Target, a DUF1797 family protein from Limosilactobacillus reuteri: MTEAELVVIIIRLIAMQNDDSRDRQKLTFEKFGIPLCYVTYIHSMEEFIFVRYRPYERFRFDDIDLVAIEVF

Starting minibinder: SREKLRKLFIFLRKALQELMAGLEKVASKNKKKSDKEKRALFAEIIEAFVKKNRSKLSEYFGGDKSISELKEIFRNPGDEYIEILLAKFSADNQ

Predicted complex (target, then binder):
Amino acid sequence: MTEAELVVIIIRLIAMQNDDSRDRQKLTFEKFGIPLCYVTYIHSMEEFIFVRYRPYERFRFDDIDLVAIEVF
Amino acid sequence: SREKLRKLFIFLRKALQELMAGLEKVASKNKKKSDKEKRALFAEIIEAFVKKNRSKLSEYFGGDKSISELKEIFRNPGDEYIEILLAKFSADNQ
């Protein structure tokens, strides 16, 4: 289960990075139906914005692996 | 350790980038096939991916996993992405 959760996170991040139909792609990550964080990928900047809800934190990353670690 | 976790993420990301590119290529080359036929092709790609990466997957996911057990780890996550591909390359979108 934990392995499958990790794989889901990484596939979703790769998919948002690959989907250039919009400049900004956003995904919310949930656990037990509760939103924990969201990630926005901005294609024009090649940058991820990570927002955790509790406690509120906002980080910018240009490295998908660092984003995955934060979501996990 | 933190370093081991980061190495795992880097490995999985690179491997999954290749897997996802391969799945998309198969979907785009087989637009006229039914969803059932496409799903069979995707399953073959996922199995090949698991066999190719068995050693590293076993190392990071706790040794001694059979091909079947490793395929199960990727089944639900793979299905999510596969549904995206089926919608994108549907015959109805032609």

The site was largely helical. Target Leu6, Val7, Ile10, Ile11, Ile14, Ile69 and Phe72 formed a hydrophobic surface, with charged Glu3, Arg12, Asp63 and Asp65 nearby. The binder covered it mainly with helices 1 and 3. All structures and binding changes here were computed, not measured. Each trial mutated the best design so far, called the template. Residues are the binder's unless labelled as the target's.

Trial 1, p.Arg2Val, p.Arg6Met and p.Leu16Arg, was predicted to be strongly affinity-lowering. The variant could not be placed reliably on the target. Methionine could not keep Arg6's salt bridge to target Asp63, and Arg16 put a charge where leucine had met target Val7, Ile10 and Ile11. Either could have been costly.

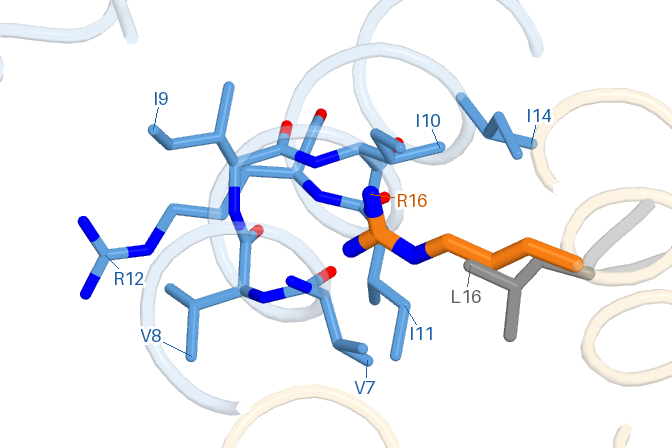
p.Leu16Arg overlaid on the earlier pose near target Val7, Ile10 and Ile11, with the old side chain gray, the new orange and the target blue. Throughout, dashed lines are the polar contacts of just the one model drawn; the text counts only contacts that most of the models share.

Trial 2, p.Leu16Phe, p.Met20Ala and p.Glu80Asp, read as a large predicted loss for binding. Phe16 traded target Val7 and Ile10 for Ile14. Ala20 gave up methionine's contacts with target Ile11, Ile14 and Ala15, and Asp80 lost the salt bridge to target Arg12. Both shortened side chains apparently lacked reach.

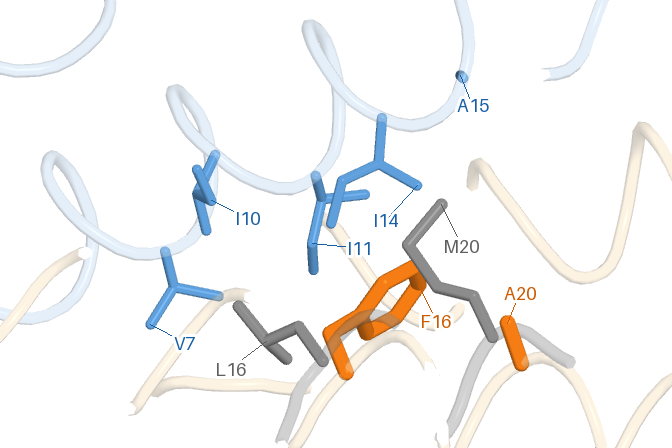
p.Leu16Phe and p.Met20Ala beside target Ile11, Ile14 and Ala15.

Introduced in trial 3, p.Gly63Thr, p.Ile73Leu and p.Pro77Gln improved the predicted affinity. In helix 3, Leu73 kept target Glu3 and added Ala4, while Gln77 retained proline's contacts with target Ala4, Val7 and Val8. Thr63, in a loop, made no lasting contact. A closer fit by helix 3 may have helped, though no mutation was isolated. This variant became the template.

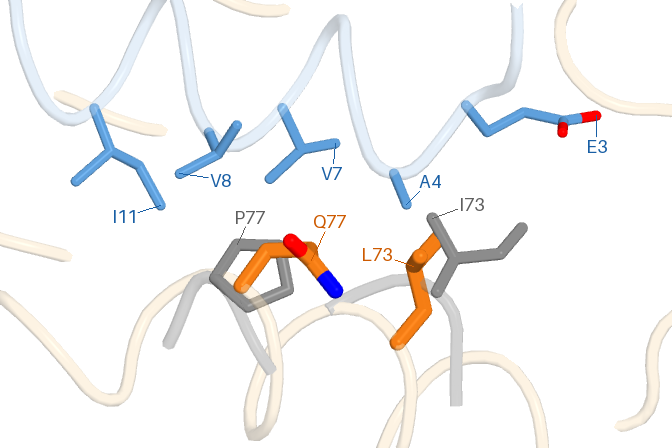
p.Pro77Gln and p.Ile73Leu beside target Glu3, Ala4, Val7 and Val8.

Against the template, trial 4's p.Phe61His, p.Gln77Trp and p.Gly78Phe lost heavily on predicted affinity. His61, in helix 2, gained a hydrogen bond to target Glu3, Phe78 met target Ile11, and Trp77 kept glutamine's partners. However, Leu73 and Phe74 lost target Ala4 and Val7 respectively, suggesting that added bulk displaced helix 3.

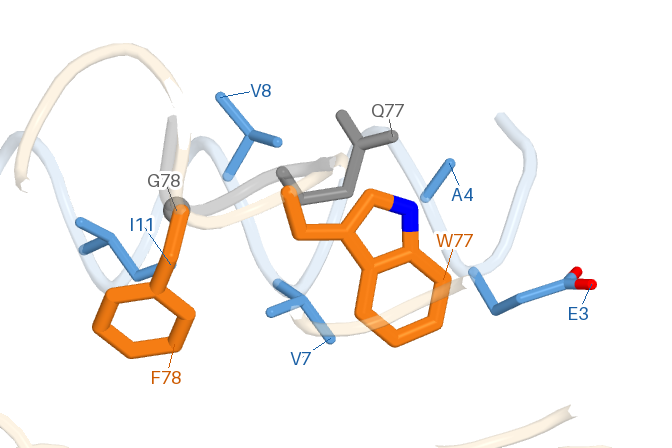
p.Gln77Trp and p.Gly78Phe beside target Ala4, Val7, Val8 and Ile11.

Under p.Val26Ala, p.Phe61Leu and p.Phe89Tyr in trial 5, predicted affinity hardly moved. Leu61 lay against target Glu3 as phenylalanine had, so the ring seemed dispensable. The other two positions were outside the interface.

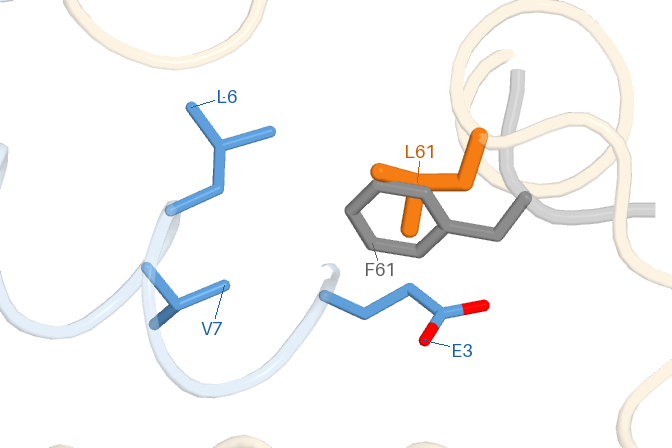
p.Phe61Leu beside target Glu3, Leu6 and Val7.

Trial 6, p.Ala15Lys, p.Arg39Lys and p.Phe61Leu, was modelled as roughly affinity-preserving. Leu61 again kept target Glu3, and neither lysine engaged the target.

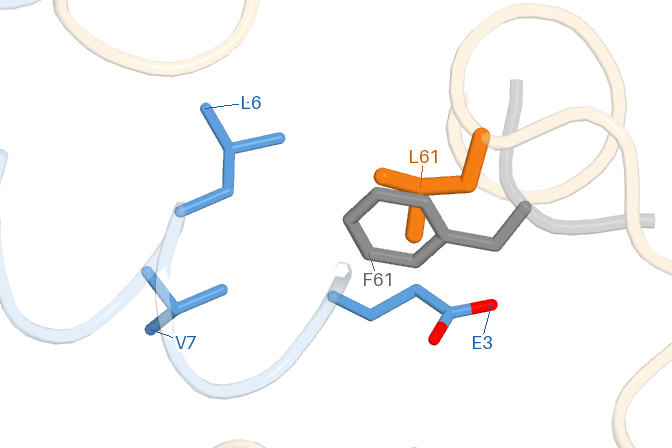
p.Phe61Leu near target Glu3, Leu6 and Val7.

Trial 7, p.Leu23Met, p.Gln77Ala and p.Gly78Leu, amounted to a predicted loss for binding. Ala77 kept target Val7 but no longer reached Ala4 or Val8, the likeliest cost. Leu78 gained target Ile11, and position 23 stayed clear of the target.

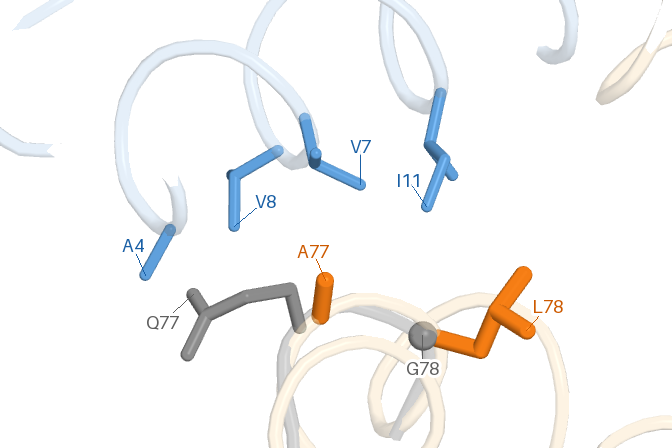
p.Gln77Ala and p.Gly78Leu beside target Ala4, Val7, Val8 and Ile11.

In trial 8, p.Ile10Pro, p.Leu16Ile and p.Phe61Tyr severely compromised the predicted affinity. Ile16 added target Val7 and Ile14, and Tyr61 kept target Glu3. Pro10 only grazed target Asp65, as isoleucine had, but proline lacks a backbone NH and may have distorted helix 1. Nearby, Phe9 lost target Phe72 and Arg13 lost target Ile10.

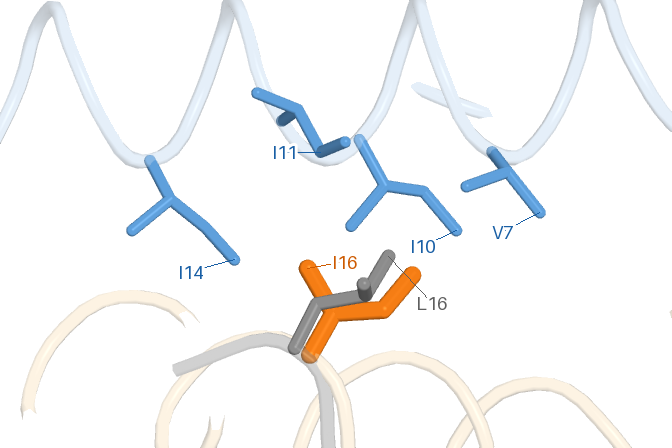
p.Leu16Ile among target Val7, Ile10, Ile11 and Ile14.

Trial 9's p.Leu8Phe, p.Leu16Met and p.Gln77Arg fell far behind the template on predicted affinity. All three kept their partners: target Leu6 for Phe8, target Ile10 and Ile11 for Met16, and target Ala4, Val7 and Val8 for Arg77. The contacts did not explain the drop, although arginine's charge may have suited that nonpolar patch poorly.

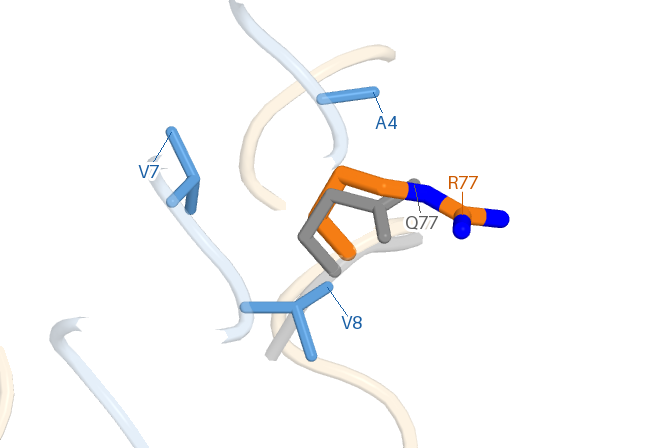
p.Gln77Arg beside target Ala4, Val7 and Val8.

Under p.Gln17Ser, p.Met20Ile and p.Gln77Ala in trial 10, predicted affinity moved sharply downward. Ser17 pulled back from target Ile14, Ile20 missed target Ala15, and Ala77 again held only target Val7. Each side chain was shorter, probably leaving the hydrophobic surface less well covered.

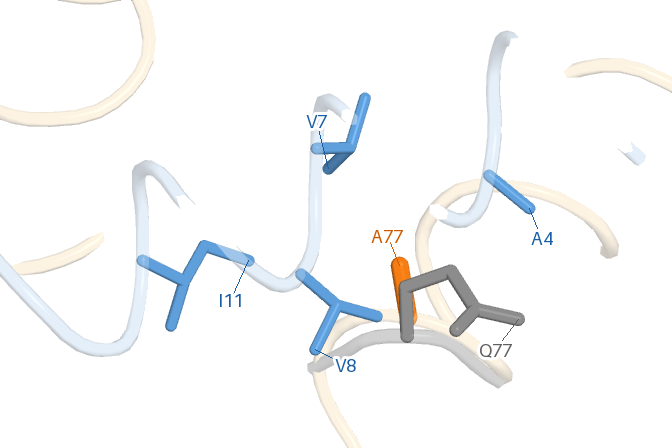
p.Gln77Ala near target Ala4, Val7 and Val8.

Trial 11, p.Phe9Leu, p.Ile10Lys and p.Phe74Ile, was computed to be affinity-lowering. Leu9 kept target Leu6, Ile10, Ala68 and Ile69 but lost Phe72, and Ile74 lost target Val7. Both aromatic rings seemed to supply useful reach. Lys10 remained marginal to target Asp65, forming no salt bridge.

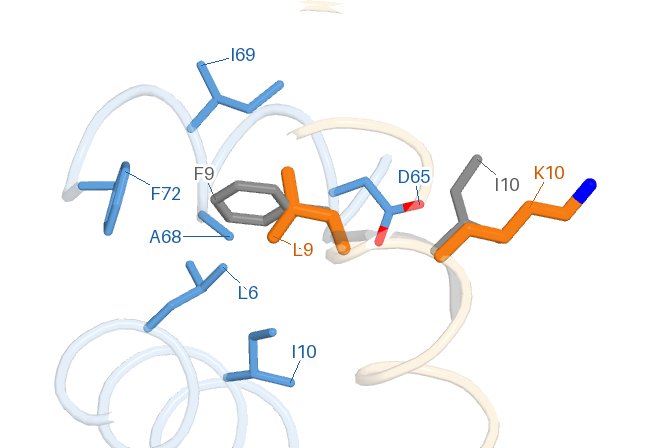
p.Phe9Leu and p.Ile10Lys near target Leu6, Asp65, Ile69 and Phe72.

Trial 12, p.Leu12Met, p.Arg13Thr and p.Gln17Thr, was close to a non-event for predicted binding. Met12 preserved leucine's contacts with target Leu6 and Ile10. Thr13 kept target Ile64 but lost Ile10 and the Asp65 salt bridge, while Thr17 only brushed target Ile14. That salt bridge apparently mattered little, unless another change compensated.

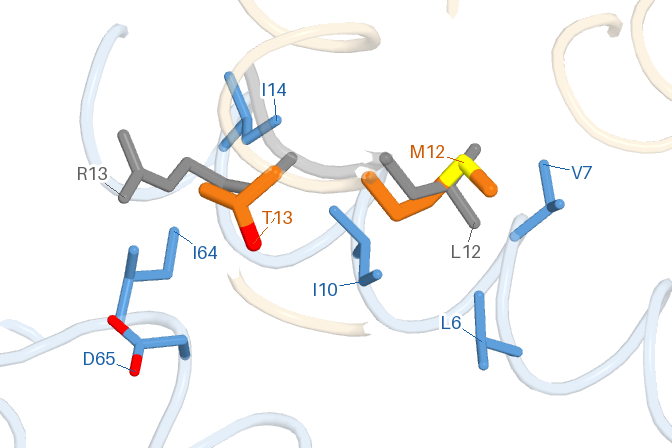
p.Arg13Thr and p.Leu12Met beside target Leu6, Ile10, Ile64 and Asp65.

Introduced in trial 13, p.Gln17Leu, p.Met20Phe and p.Gln77Trp gave a much weaker predicted affinity. Leu17 kept target Ile14, but Phe20 lost target Ala15. Trp77 kept its partners while Leu73 and Phe74 lost the same contacts as in trial 4, again suggesting crowding by tryptophan.

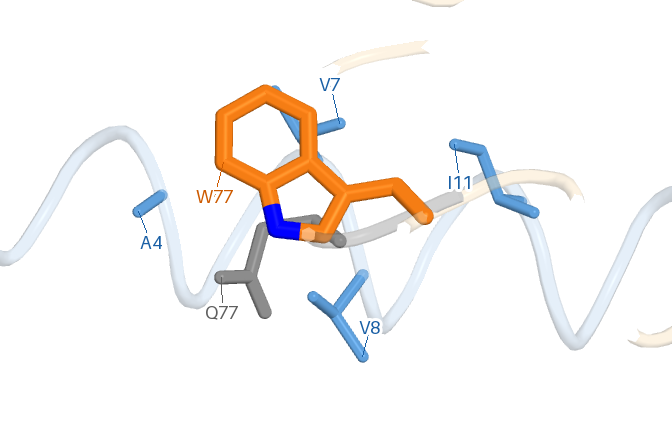
p.Gln77Trp beside target Ala4, Val7 and Val8.

Against the template, trial 14's p.Arg6Tyr, p.Ile10Ser and p.Glu18Pro won on predicted affinity. Arg6 had by then only skimmed the target. Tyr6 hydrogen-bonded to target Asp63 and lay against Asp63, Asp65, Leu66 and Ile69, a mixed patch suited to a ring bearing a hydroxyl. Arg2 gained a salt bridge to target Glu70 and Leu5 met target Ile69 and Phe72, though Leu16 loosened from target Ile10 and Ile11. Ser10 stayed marginal and Pro18 made no steady contact. Tyrosine was the plausible contributor but was never tried alone. This variant became the template.

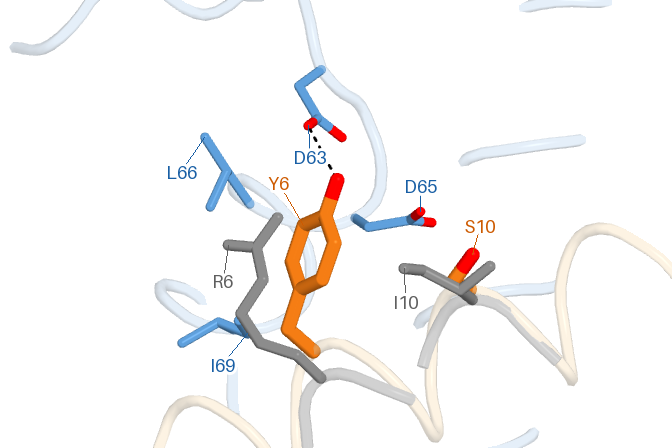
p.Arg6Tyr and p.Ile10Ser beside target Asp63, Asp65, Leu66 and Ile69.

Under p.Ala15Lys, p.Phe61Leu and p.Gly78Phe in trial 15, predicted affinity stayed about level. Phe78 gained target Ile11, Leu61 loosened from target Glu3, and Lys15 made no contact. Thr63 replaced Lys65 against target Glu3, so gains and losses may have cancelled.

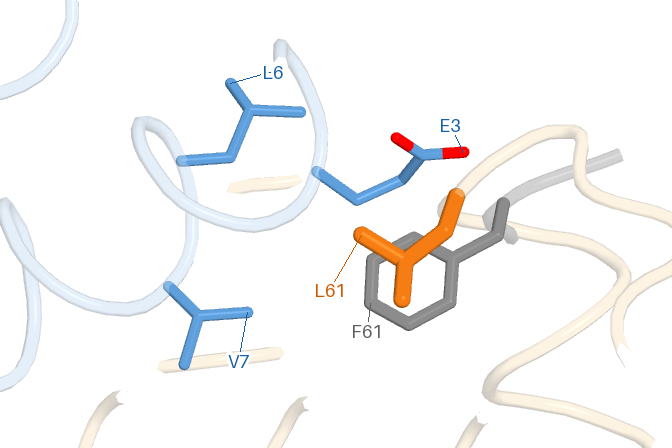
p.Phe61Leu close to target Glu3, Leu6 and Val7.

Trial 16, p.Ser58Asn, p.Gly78Phe and p.Asp79Gly, was predicted to be essentially affinity-preserving. Phe78 again reached target Ile11, which glycine had only grazed, with no evident benefit. Positions 58 and 79 lay off the interface.

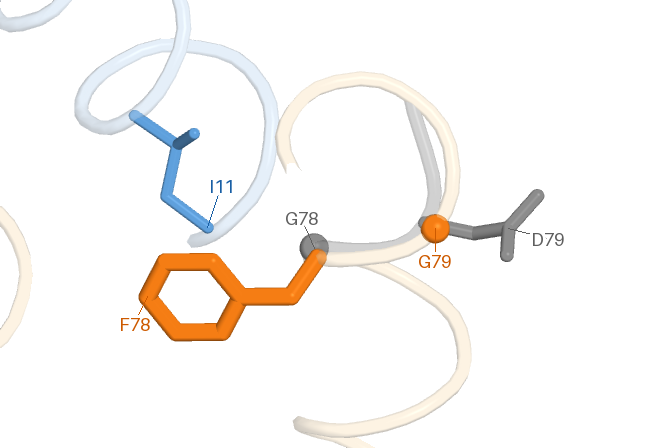
p.Gly78Phe and p.Asp79Gly near target Ile11.

Trial 17, p.Gly22Ala, p.Phe61Leu and p.Gly78Phe, made little difference to predicted binding. Phe78 met target Ile11, Leu61 eased off target Glu3, Gln77 lost target Val8, and Ala22 made no contact. The repeated tolerance of Phe78 suggested that trial 4's loss came from its other mutations.

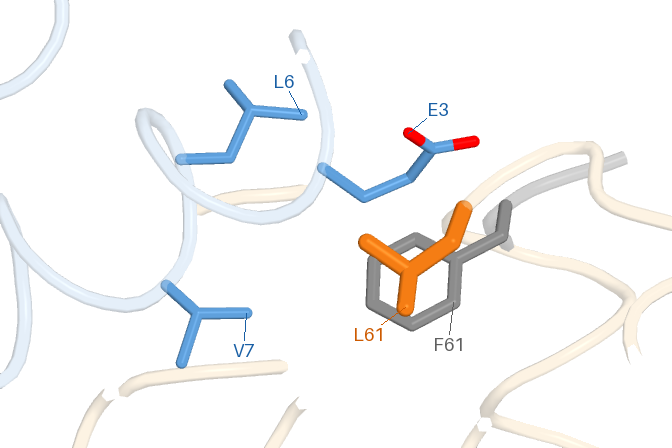
p.Phe61Leu shown with target Glu3, Leu6 and Val7.

In trial 18, p.Leu8Thr, p.Ser10Tyr and p.Leu16Phe reduced the predicted affinity. Phe16 made firmer contact than leucine, meeting target Val7, Ile10 and Ile11, but neighboring Leu12 lost target Ile10. The smaller, polar Thr8 withdrew from target Leu6, and Tyr10 remained marginal. The ring may have disturbed the packing around it.

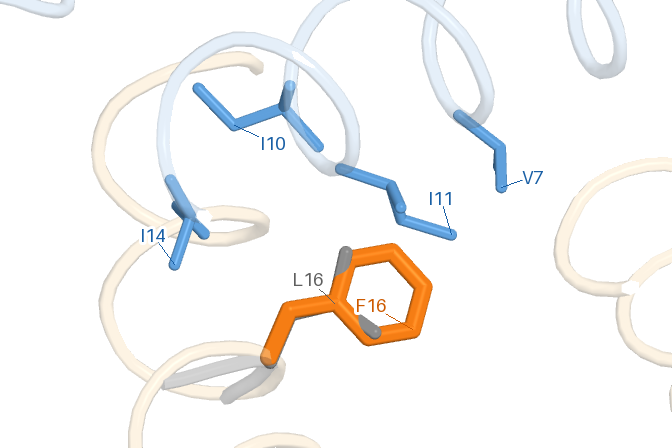
p.Leu16Phe among target Val7, Ile10, Ile11 and Ile14.

Trial 19's p.Leu12Gly, p.Phe61Tyr and p.Gln77Asp trailed the template badly on predicted affinity. Gly12 gave up target Leu6 and most of its hold on Ile10. Asp77 lost target Val8 and put a charge against a nonpolar patch near the acidic target Glu3. These changes probably outweighed Tyr61's added contact with target Val7.

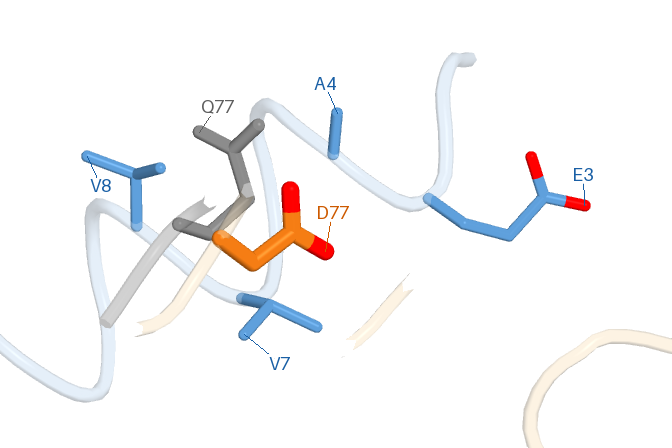
p.Gln77Asp beside target Glu3, Ala4, Val7 and Val8.

The best design came from trial 14 and carried p.Arg6Tyr, p.Ile10Ser, p.Glu18Pro, p.Gly63Thr, p.Ile73Leu and p.Pro77Gln. It was predicted to bind better than the start, with a confidently modelled interface.

Final sequence: SREKLYKLFSFLRKALQPLMAGLEKVASKNKKKSDKEKRALFAEIIEAFVKKNRSKLSEYFGTDKSISELKELFRNQGDEYIEILLAKFSADNQ

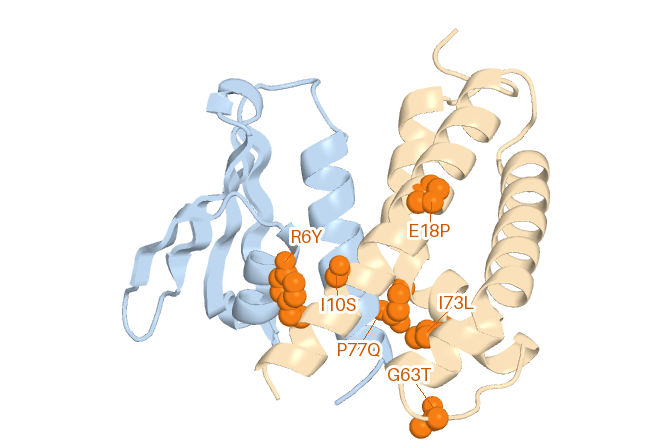
The final complex, with the target pale blue, the binder pale orange and side chains that differ from the start as orange spheres.

Overall, the predictions favored close-fitting coverage of the target's hydrophobic surface, although mutations always came in groups and single-position preferences remained inferences. In helix 1, they favored tyrosine at 6 for the patch around target Asp63, phenylalanine at 9 reaching target Phe72, leucine at 8 and leucine or methionine at 12 against target Leu6, and flexible methionine at 20 spanning target Ile11, Ile14 and Ala15. Every variant replacing Leu16 fared worse, even when it added contacts. In helix 3, they favored Leu73, Phe74 and a medium-sized, uncharged Gln77 over target Ala4, Val7 and Val8, with Glu80 long enough to reach target Arg12. Leucine at 61, phenylalanine at 78 and threonine at 13 and 17 were tolerated. The predictions argued against shortening the main hydrophobic side chains, placing proline at 10 or a charge at 16, and putting a tiny, bulky or charged residue at 77.